Researcher: The surface this nanobody covers is a largely hydrophobic patch of helix and loop on a lysozyme from Enterobacteriaceae.

The target sequence is: MPHISSRFSSACIAFIKQWQGLSLEKYRDRQGNWVIGYGHMLTPDETLTFITPDQAEAFLLDDLNSCDMLLQNCLPELNDRFQRETLIALMFSIGHQRFYH

The starting nanobody, our first baseline, is: QVQLQESGGGLVQPGGSLRLSCAASGLTFGIKIMSWYRQAPGKERELVATTLLGFDYAQYADSVKGRFTISRDNAKNTVSLQMNSLKPEDTAVYYCNLKILPGTSADEYWGQGTQVTVSS

Here is the predicted structure of the unmutated complex.
């Protein structure tokens, strides 16, 4: 889908991948949620135990697009690409509840 | 509990100035979008100005650009709207709005509103 690649720089995607890390096997986060790939949160119905790197990539891009859509709804006049990508990365990280305080 | 309290409204002559304040309490962790909206009698509510707490960002409706300035005081969790060169068309109830963004949804909060009347 060229839609997502036109909204995210490769530097942004690489940064988020580095921040989240990759797991091809599901694991539990601190809140007891199942997580897989680059921080993708599985619903209770999803029984995926292992994924491929391509599936991890697809989950990441879907999750980033969801954050981008929420940001577009809340801040429709924010057009600076660097500011948008910074906020999207923060929204993604906060939505996956990775706090180190 | 998130709460928003506006203050600073009143009656002012055309060309005058007012400063509105919105004090926020009970804030949770997240990206915090603070906005001022206004609603004149018989009209739809419209966005006036927006800022992000902790970021250097401000946006304004075209009708107020150059006259209004949004600012923040992070130590007091307060956002202000400096309104200069006021016109009768600026008469409205002004509302403070807060959106807090974690992932898939935004929590949204509104103040009670403060009346601004610009009249000779």
């Amino acid at each position: 889908m060229p839609h997502i690649s036109s909204r995210f720089s490769s530097a942004c995607i690489a940064f988020i991948k580095q921040w989240q890390g990759l797991s091809l096997e599901k694991y539990r986060d601190r809140q007891g949620n199942w997580v897989i790939g680059y921080g993708h949160m599985l619903t209770p119905d999803e029984t995926l135990t292992f994924i491929t790197p391509d599936q991890a990539e697809a989950f990441l891009l879907d999750d980033l697009n969801s954050c981008d859509m929420l940001l577009q709804n809340c801040l429709p006049e924010l057009n600076d690409r660097f500011q948008r990508e910074t906020l999207i990365a923060l929204m993604f990280s906060i939505g996956h509840q990775r706090f180190y305080h | 509990q998130v709460q928003l309290q506006e203050s600073g409204g009143g009656l002012v002559q055309p060309g005058g100035s007012l400063r509105l304040s919105c004090a926020a309490s009970g804030l949770t962790f997240g990206i915090k979008i603070m906005s001022w909206y206004r609603q004149a009698p018989g009209k739809e509510r419209e966005l006036v100005a927006t800022t992000l707490l902790g970021f250097d960002y401000a946006q304004y409706a075209d009708s107020v650009k150059g006259r209004f300035t949004i600012s923040r005081d992070n130590a007091k969790n307060t956002v202000s709207l400096q309104m200069n060169s006021l016109k009768p068309e600026d008469t409205a109830v002004y509302y403070c709005n807060l959106k807090i963004l974690p992932g898939t949804s935004a929590d949204e909060y509104w103040g009670q509103g403060t009346q601004v009347t610009v009249s000779s």

How do they meet?

Modeller: The structures and all effects on binding are computed, and none has been checked by experiment. Numbering runs sequentially along each chain, with no antibody scheme. In the binder's CDR1, Phe29 rests on target Ile94, Ile31 on Leu87, Leu90 and Met91, and Ile33 on Cys74 and Leu75. CDR2 covers target Leu75, Glu77, Leu78 and Leu87, while CDR3 reaches Leu70, Cys74 and Met91.

Researcher: What happens on changing the binder's phenylalanine 29 to serine and tyrosine 57 to glycine?

Modeller: A large predicted loss. The rings covering target Ile94 and, from CDR2, Leu75 and Leu78 are gone, and no reliable binding arrangement emerges. Lost hydrophobic contact is a likely cause, at either site or both.

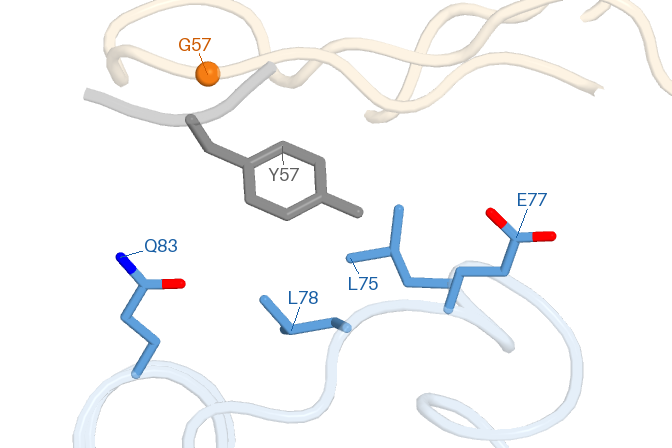
Tyrosine 57 to glycine near target Leu75 and Leu78, with the old side chain gray, the new residue orange and target residues blue. Only one of the repeated predictions is pictured each time, with dashes for its possible hydrogen bonds; the text goes by what most predictions agree on, which may be fewer bonds.

Researcher: And leucine 101 to histidine with glycine 103 to alanine, in CDR3?

Modeller: That scores far below the baseline. Leu101 sits against target Leu70, Cys74 and Met91, while Gly103 only grazes the surface. The new design cannot be placed with confidence, but polar histidine may suit that greasy patch poorly.

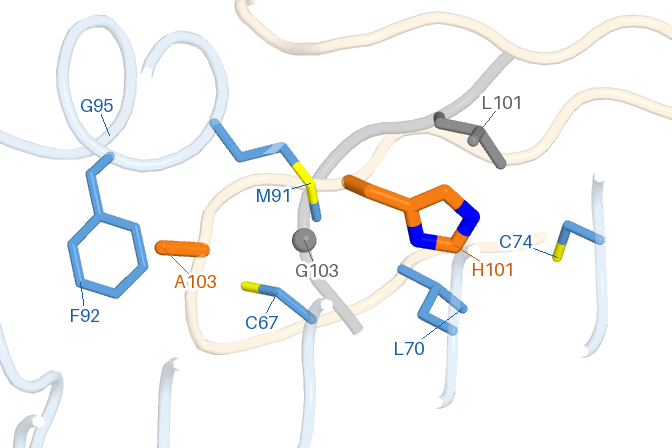
Leucine 101 to histidine and glycine 103 to alanine, with target Leu70, Cys74 and Met91.

Researcher: What about tyrosine 57 to leucine and glutamine 59 to tyrosine, in CDR2?

Modeller: The prediction is about level, so neither is kept. Leu57 gives up target Leu75 and Leu78 and merely brushes Gln83. However, Tyr59 retains glutamine's contact with target Glu77 and adds Leu78, and binder Thr50 gains a hydrogen bond to Glu77. These may compensate.

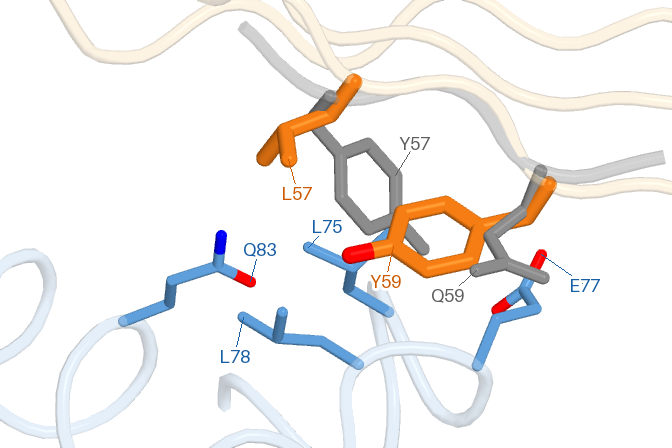
Glutamine 59 to tyrosine and tyrosine 57 to leucine, with target Leu75, Glu77, Leu78 and Gln83.

Researcher: How does phenylalanine 29 to leucine fare with isoleucine 31 to phenylalanine?

Modeller: It comes out behind in the prediction, with no dependable pose. Ile31 already lies against target Leu87, Leu90 and Met91, so a ring might crowd that helix. The smaller side chain facing target Ile94 could also contribute.

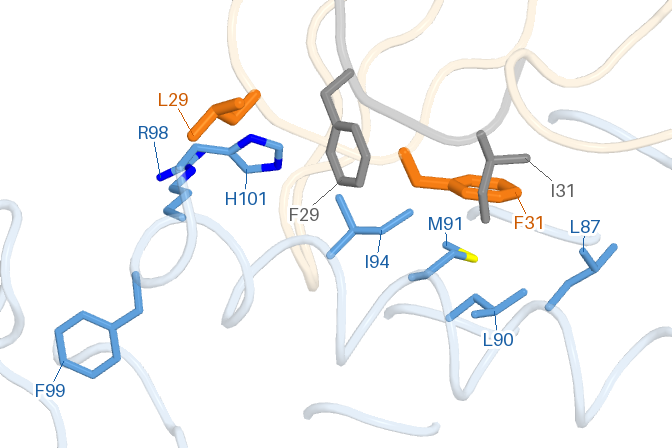
Isoleucine 31 to phenylalanine and phenylalanine 29 to leucine, with target Leu87, Leu90, Met91 and Ile94.

Researcher: And phenylalanine 29 to tyrosine with leucine 101 to isoleucine?

Modeller: Essentially a tie by the score, and the baseline stays. Tyr29 still meets target Ile94, and Ile101 still meets Leu70, Cys74 and Met91. Both sites seem to tolerate similar size and chemistry.

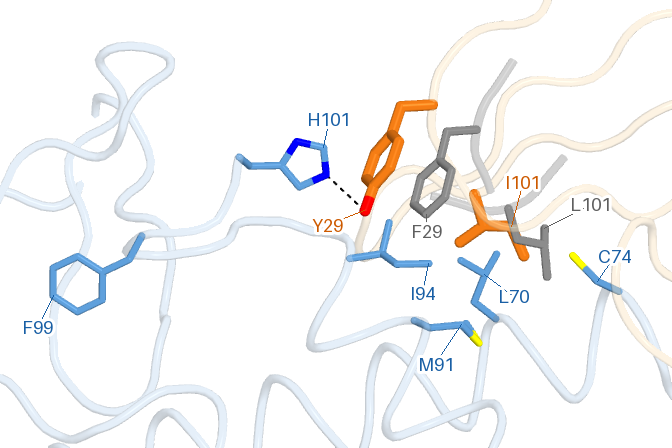
Leucine 101 to isoleucine and phenylalanine 29 to tyrosine, with target Leu70, Cys74, Met91 and Ile94.

Researcher: What comes of proline 102 to valine and alanine 106 to phenylalanine, in CDR3?

Modeller: A predicted gain, and both enter the baseline. Where the old residues hardly reach the target, Val102 settles on Ile94 and Phe106 on Leu70. Binder Gly103 gains a backbone-to-backbone hydrogen bond with target Met91, and Thr104 meets target Ser66, though Leu101 loses Cys74. Wider hydrophobic coverage and a backbone freed from proline may both help.

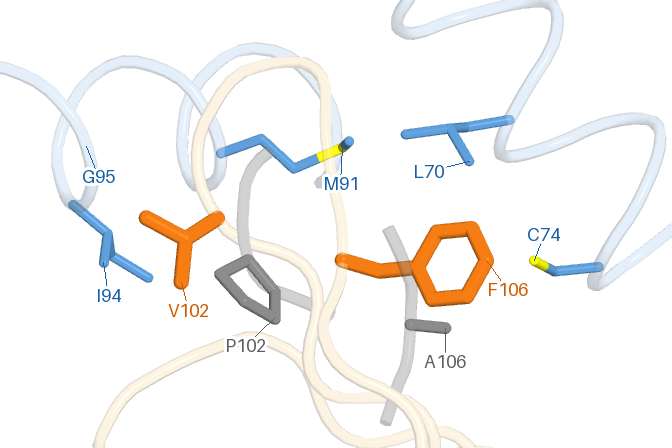
Proline 102 to valine and alanine 106 to phenylalanine, with target Leu70, Met91 and Ile94.

Researcher: Suppose we change isoleucine 33 to arginine and tyrosine 57 to asparagine?

Modeller: That is expected to reduce affinity sharply. In the baseline, Ile33 covers target Cys74 and Leu75, while Tyr57 lies on Leu75, Glu77 and Leu78 and hydrogen-bonds to the Glu77 backbone. The new placement is uncertain, but charged and polar replacements probably match these leucines badly.

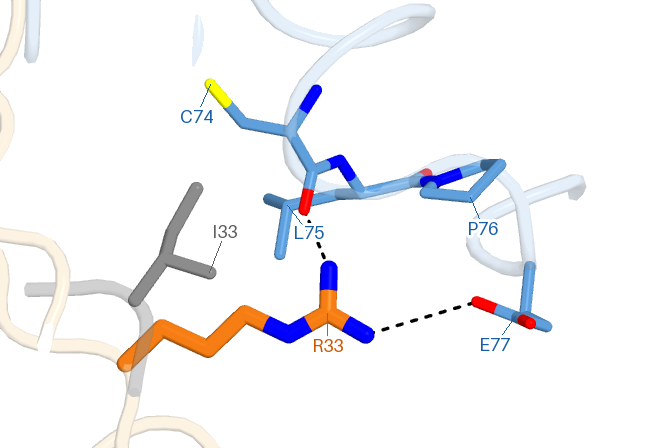
Isoleucine 33 to arginine, with target Cys74, Leu75, Pro76 and Glu77.

Researcher: And glycine 30 to alanine with threonine 50 to arginine?

Modeller: No appreciable predicted difference, so neither carries forward. Before and after, position 30 in CDR1 only skims target Ile94, and position 50 in CDR2 skims Cys74 and Leu75. Binder Phe106 gains target Cys74 while Val102 loses Ile94, possibly an even trade.

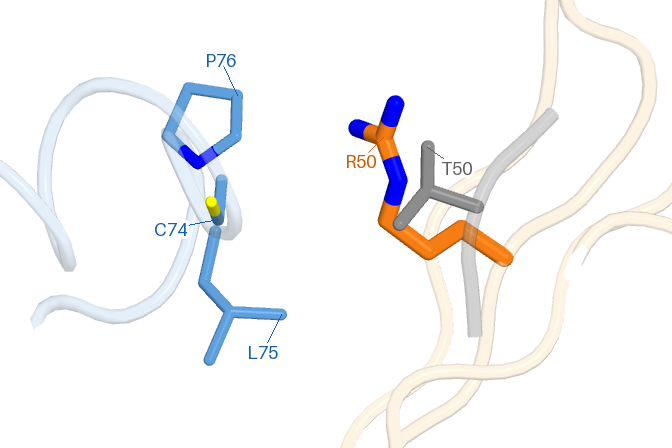
Threonine 50 to arginine, with target Cys74, Leu75 and Pro76.

Researcher: What about phenylalanine 29 to leucine with glycine 103 to aspartate?

Modeller: This design scores above the baseline and replaces it. Asp103 keeps the backbone bond to target Met91, adds contact with Phe92 and His96, and hydrogen-bonds to His96, a plausible partner for a carboxylate. Leu29 rests against target Ile94, which Phe29 by now only grazes. Either change could be responsible.

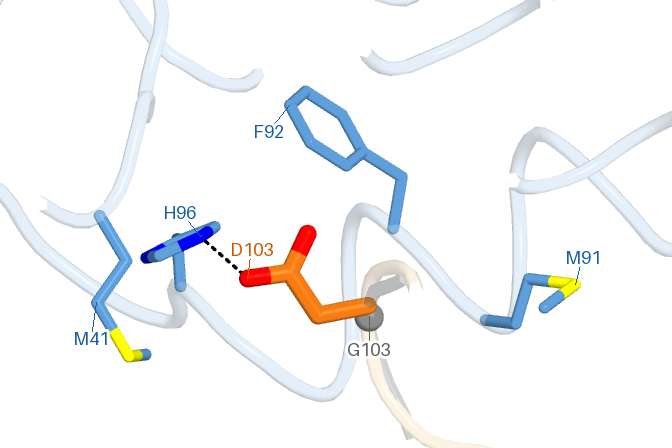
Glycine 103 to aspartate, with target Met91, Phe92 and His96.

Researcher: How do isoleucine 31 to valine and tyrosine 57 to methionine compare?

Modeller: They fall far behind in the prediction. The binder shifts, and Val31 retains only a faint touch on target Met91. Met57 loses tyrosine's hold on target Leu75, Glu77 and Leu78, just brushing Thr86, and binder Leu52 leaves Leu75 too. A flexible chain may be unable to brace that loop as the ring does.

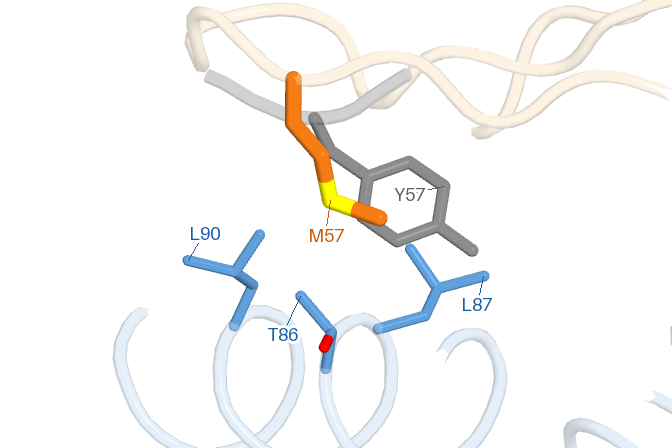
Tyrosine 57 to methionine near target Thr86, Leu87 and Leu90, with the old binder overlaid on the new pose.

Researcher: And isoleucine 33 to leucine with leucine 101 to tyrosine?

Modeller: Far inferior by the score, with no trustworthy pose. Ile33 normally covers target Cys74 and Leu75, and Leu101 covers Leu70 and Met91. Altered branching or a bulkier ring could spoil the fit, suggesting that shape matters alongside hydrophobicity.

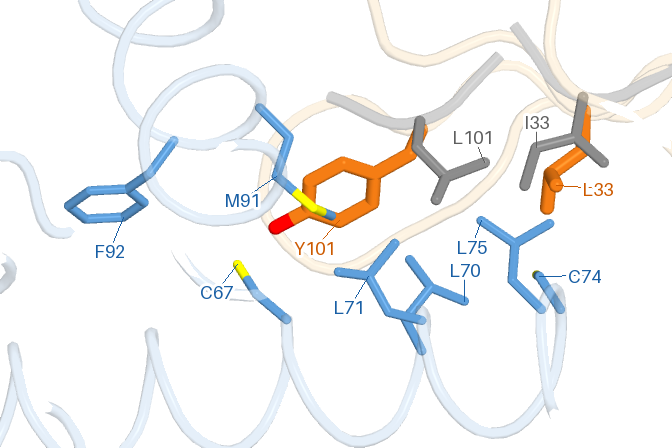
Isoleucine 33 to leucine and leucine 101 to tyrosine, overlaid on the earlier pose near target Leu70, Cys74, Leu75 and Met91.

Researcher: What follows from tyrosine 57 to histidine and threonine 104 to isoleucine?

Modeller: A large loss is predicted. The binder sits differently, with His57 on target Leu90, away from the Leu75 loop. Thr104 contacts target Asp63 and Ser66, whereas Ile104 scarcely reaches Ser66 and Leu70. Histidine may be a poor stand-in for the larger ring, and isoleucine a poor partner for polar residues.

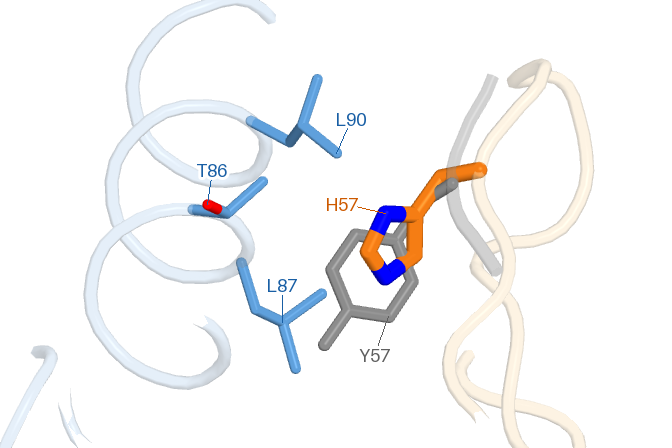
Tyrosine 57 to histidine near target Thr86, Leu87 and Leu90, with the old binder superimposed on the new pose.

Researcher: And tyrosine 57 to lysine with phenylalanine 106 to leucine?

Modeller: The pair is expected to reduce affinity. Leu106 preserves the contact with target Leu70, but Lys57 loses tyrosine's packing and hydrogen bond, only skirting Glu77, Leu78 and Gln83. No salt bridge appears in return, so the contacts point toward position 57.

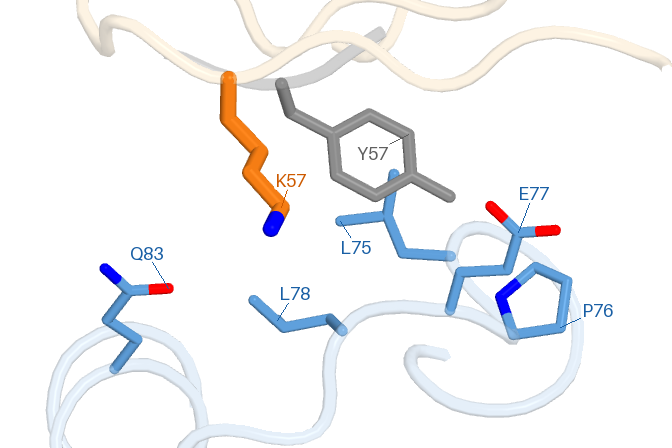
Tyrosine 57 to lysine, with target Leu75, Glu77, Leu78 and Gln83.

Researcher: What about glycine 30 to aspartate and valine 102 to phenylalanine?

Modeller: That design scores far below the baseline. Both positions face target Ile94, Gly30 loosely and Val102 closely. Charge or extra bulk there might be unwelcome, but without a credible pose the contacts cannot settle it.

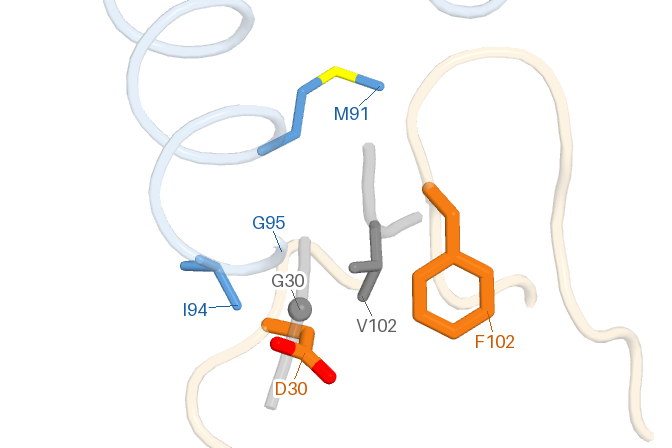
Valine 102 to phenylalanine and glycine 30 to aspartate, overlaid on the earlier pose near target Met91, Ile94 and Gly95.

Researcher: And threonine 50 to arginine with tyrosine 57 to phenylalanine?

Modeller: A steep predicted loss. Arg50 forms a salt bridge with target Glu77, but the binder shifts. Phe57 touches target Leu78 and Gln83, losing Leu75 and the Glu77 backbone bond, while binder Ile33, Leu52 and Phe55 each lose a hydrophobic contact. Arg50 is tolerated in an earlier design, so the missing hydroxyl, or the combination, may be responsible.

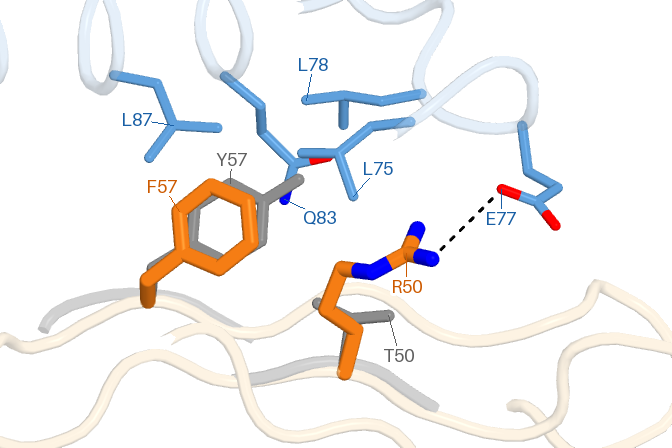
Tyrosine 57 to phenylalanine and threonine 50 to arginine near target Leu75, Glu77 and Leu78, with the old binder overlaid on the new pose.

Researcher: How about isoleucine 31 to valine with threonine 104 to serine?

Modeller: It comes out ahead in the prediction, and both changes are kept. Val31 holds target Leu87 and Met91 but releases Leu90, and Ser104 holds Ser66 but releases Asp63. Binder Asp56 gains a backbone hydrogen bond to target Gln83, and Leu101 regains Cys74, although Tyr57 loses its bond and packing with Glu77. Smaller side chains may let the binder settle differently. Valine's presence here suggests that its earlier loss owes more to Met57.

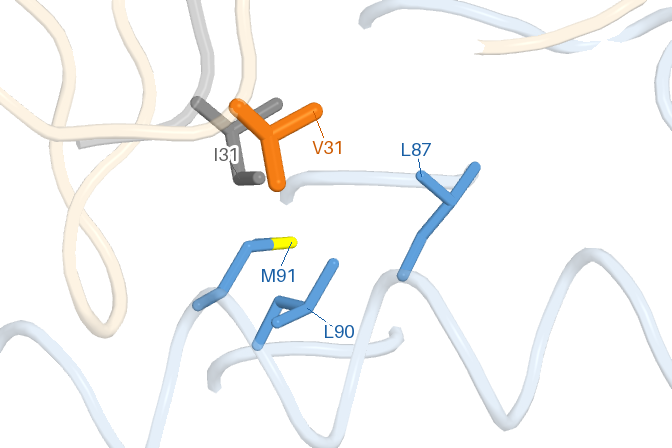
Isoleucine 31 to valine, with target Leu87, Leu90 and Met91.

Researcher: Which design is best overall?

Modeller: That one, which scores far above the start and has a confidently modelled interface. It carries Leu29, Val31, Val102, Asp103, Ser104 and Phe106.

Its sequence is: QVQLQESGGGLVQPGGSLRLSCAASGLTLGVKIMSWYRQAPGKERELVATTLLGFDYAQYADSVKGRFTISRDNAKNTVSLQMNSLKPEDTAVYYCNLKILVDSSFDEYWGQGTQVTVSS

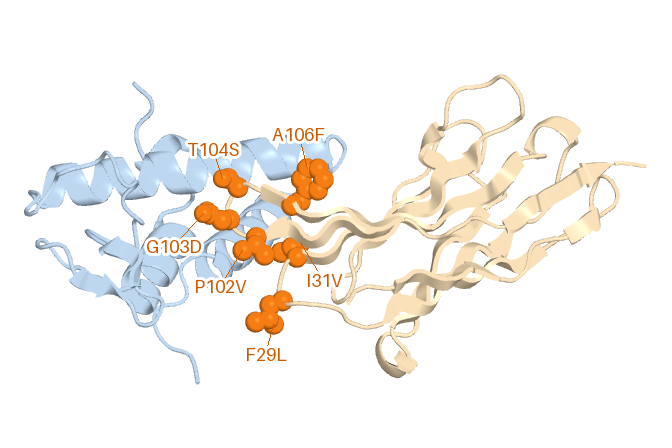
The whole final complex, with the target pale blue, the binder pale orange and side chains that differ from the start as orange spheres.

Researcher: So what does this target want from a binder?

Modeller: The predictions favor closely fitted hydrophobic side chains: Val31 and Phe55 around target Leu87, Ile33 and Leu52 on target Leu75, and leucine or isoleucine at 101 against target Leu70, Cys74 and Met91. They favor tyrosine at 57 over target Leu75 and Leu78. Every design replacing it falls behind, except the one where Tyr59 takes over Leu78.

In CDR3 they favor valine at 102 on target Ile94 and a large hydrophobe at 106 on Leu70, with aspartate at 103 by target His96 and a small polar residue at 104 by Ser66.

They disfavor designs with rings at binder positions 31, 101 or 102, or with charge at 33 or 57, and a new salt bridge need not repay lost packing. Because the changes come in pairs, each single-position preference remains an inference.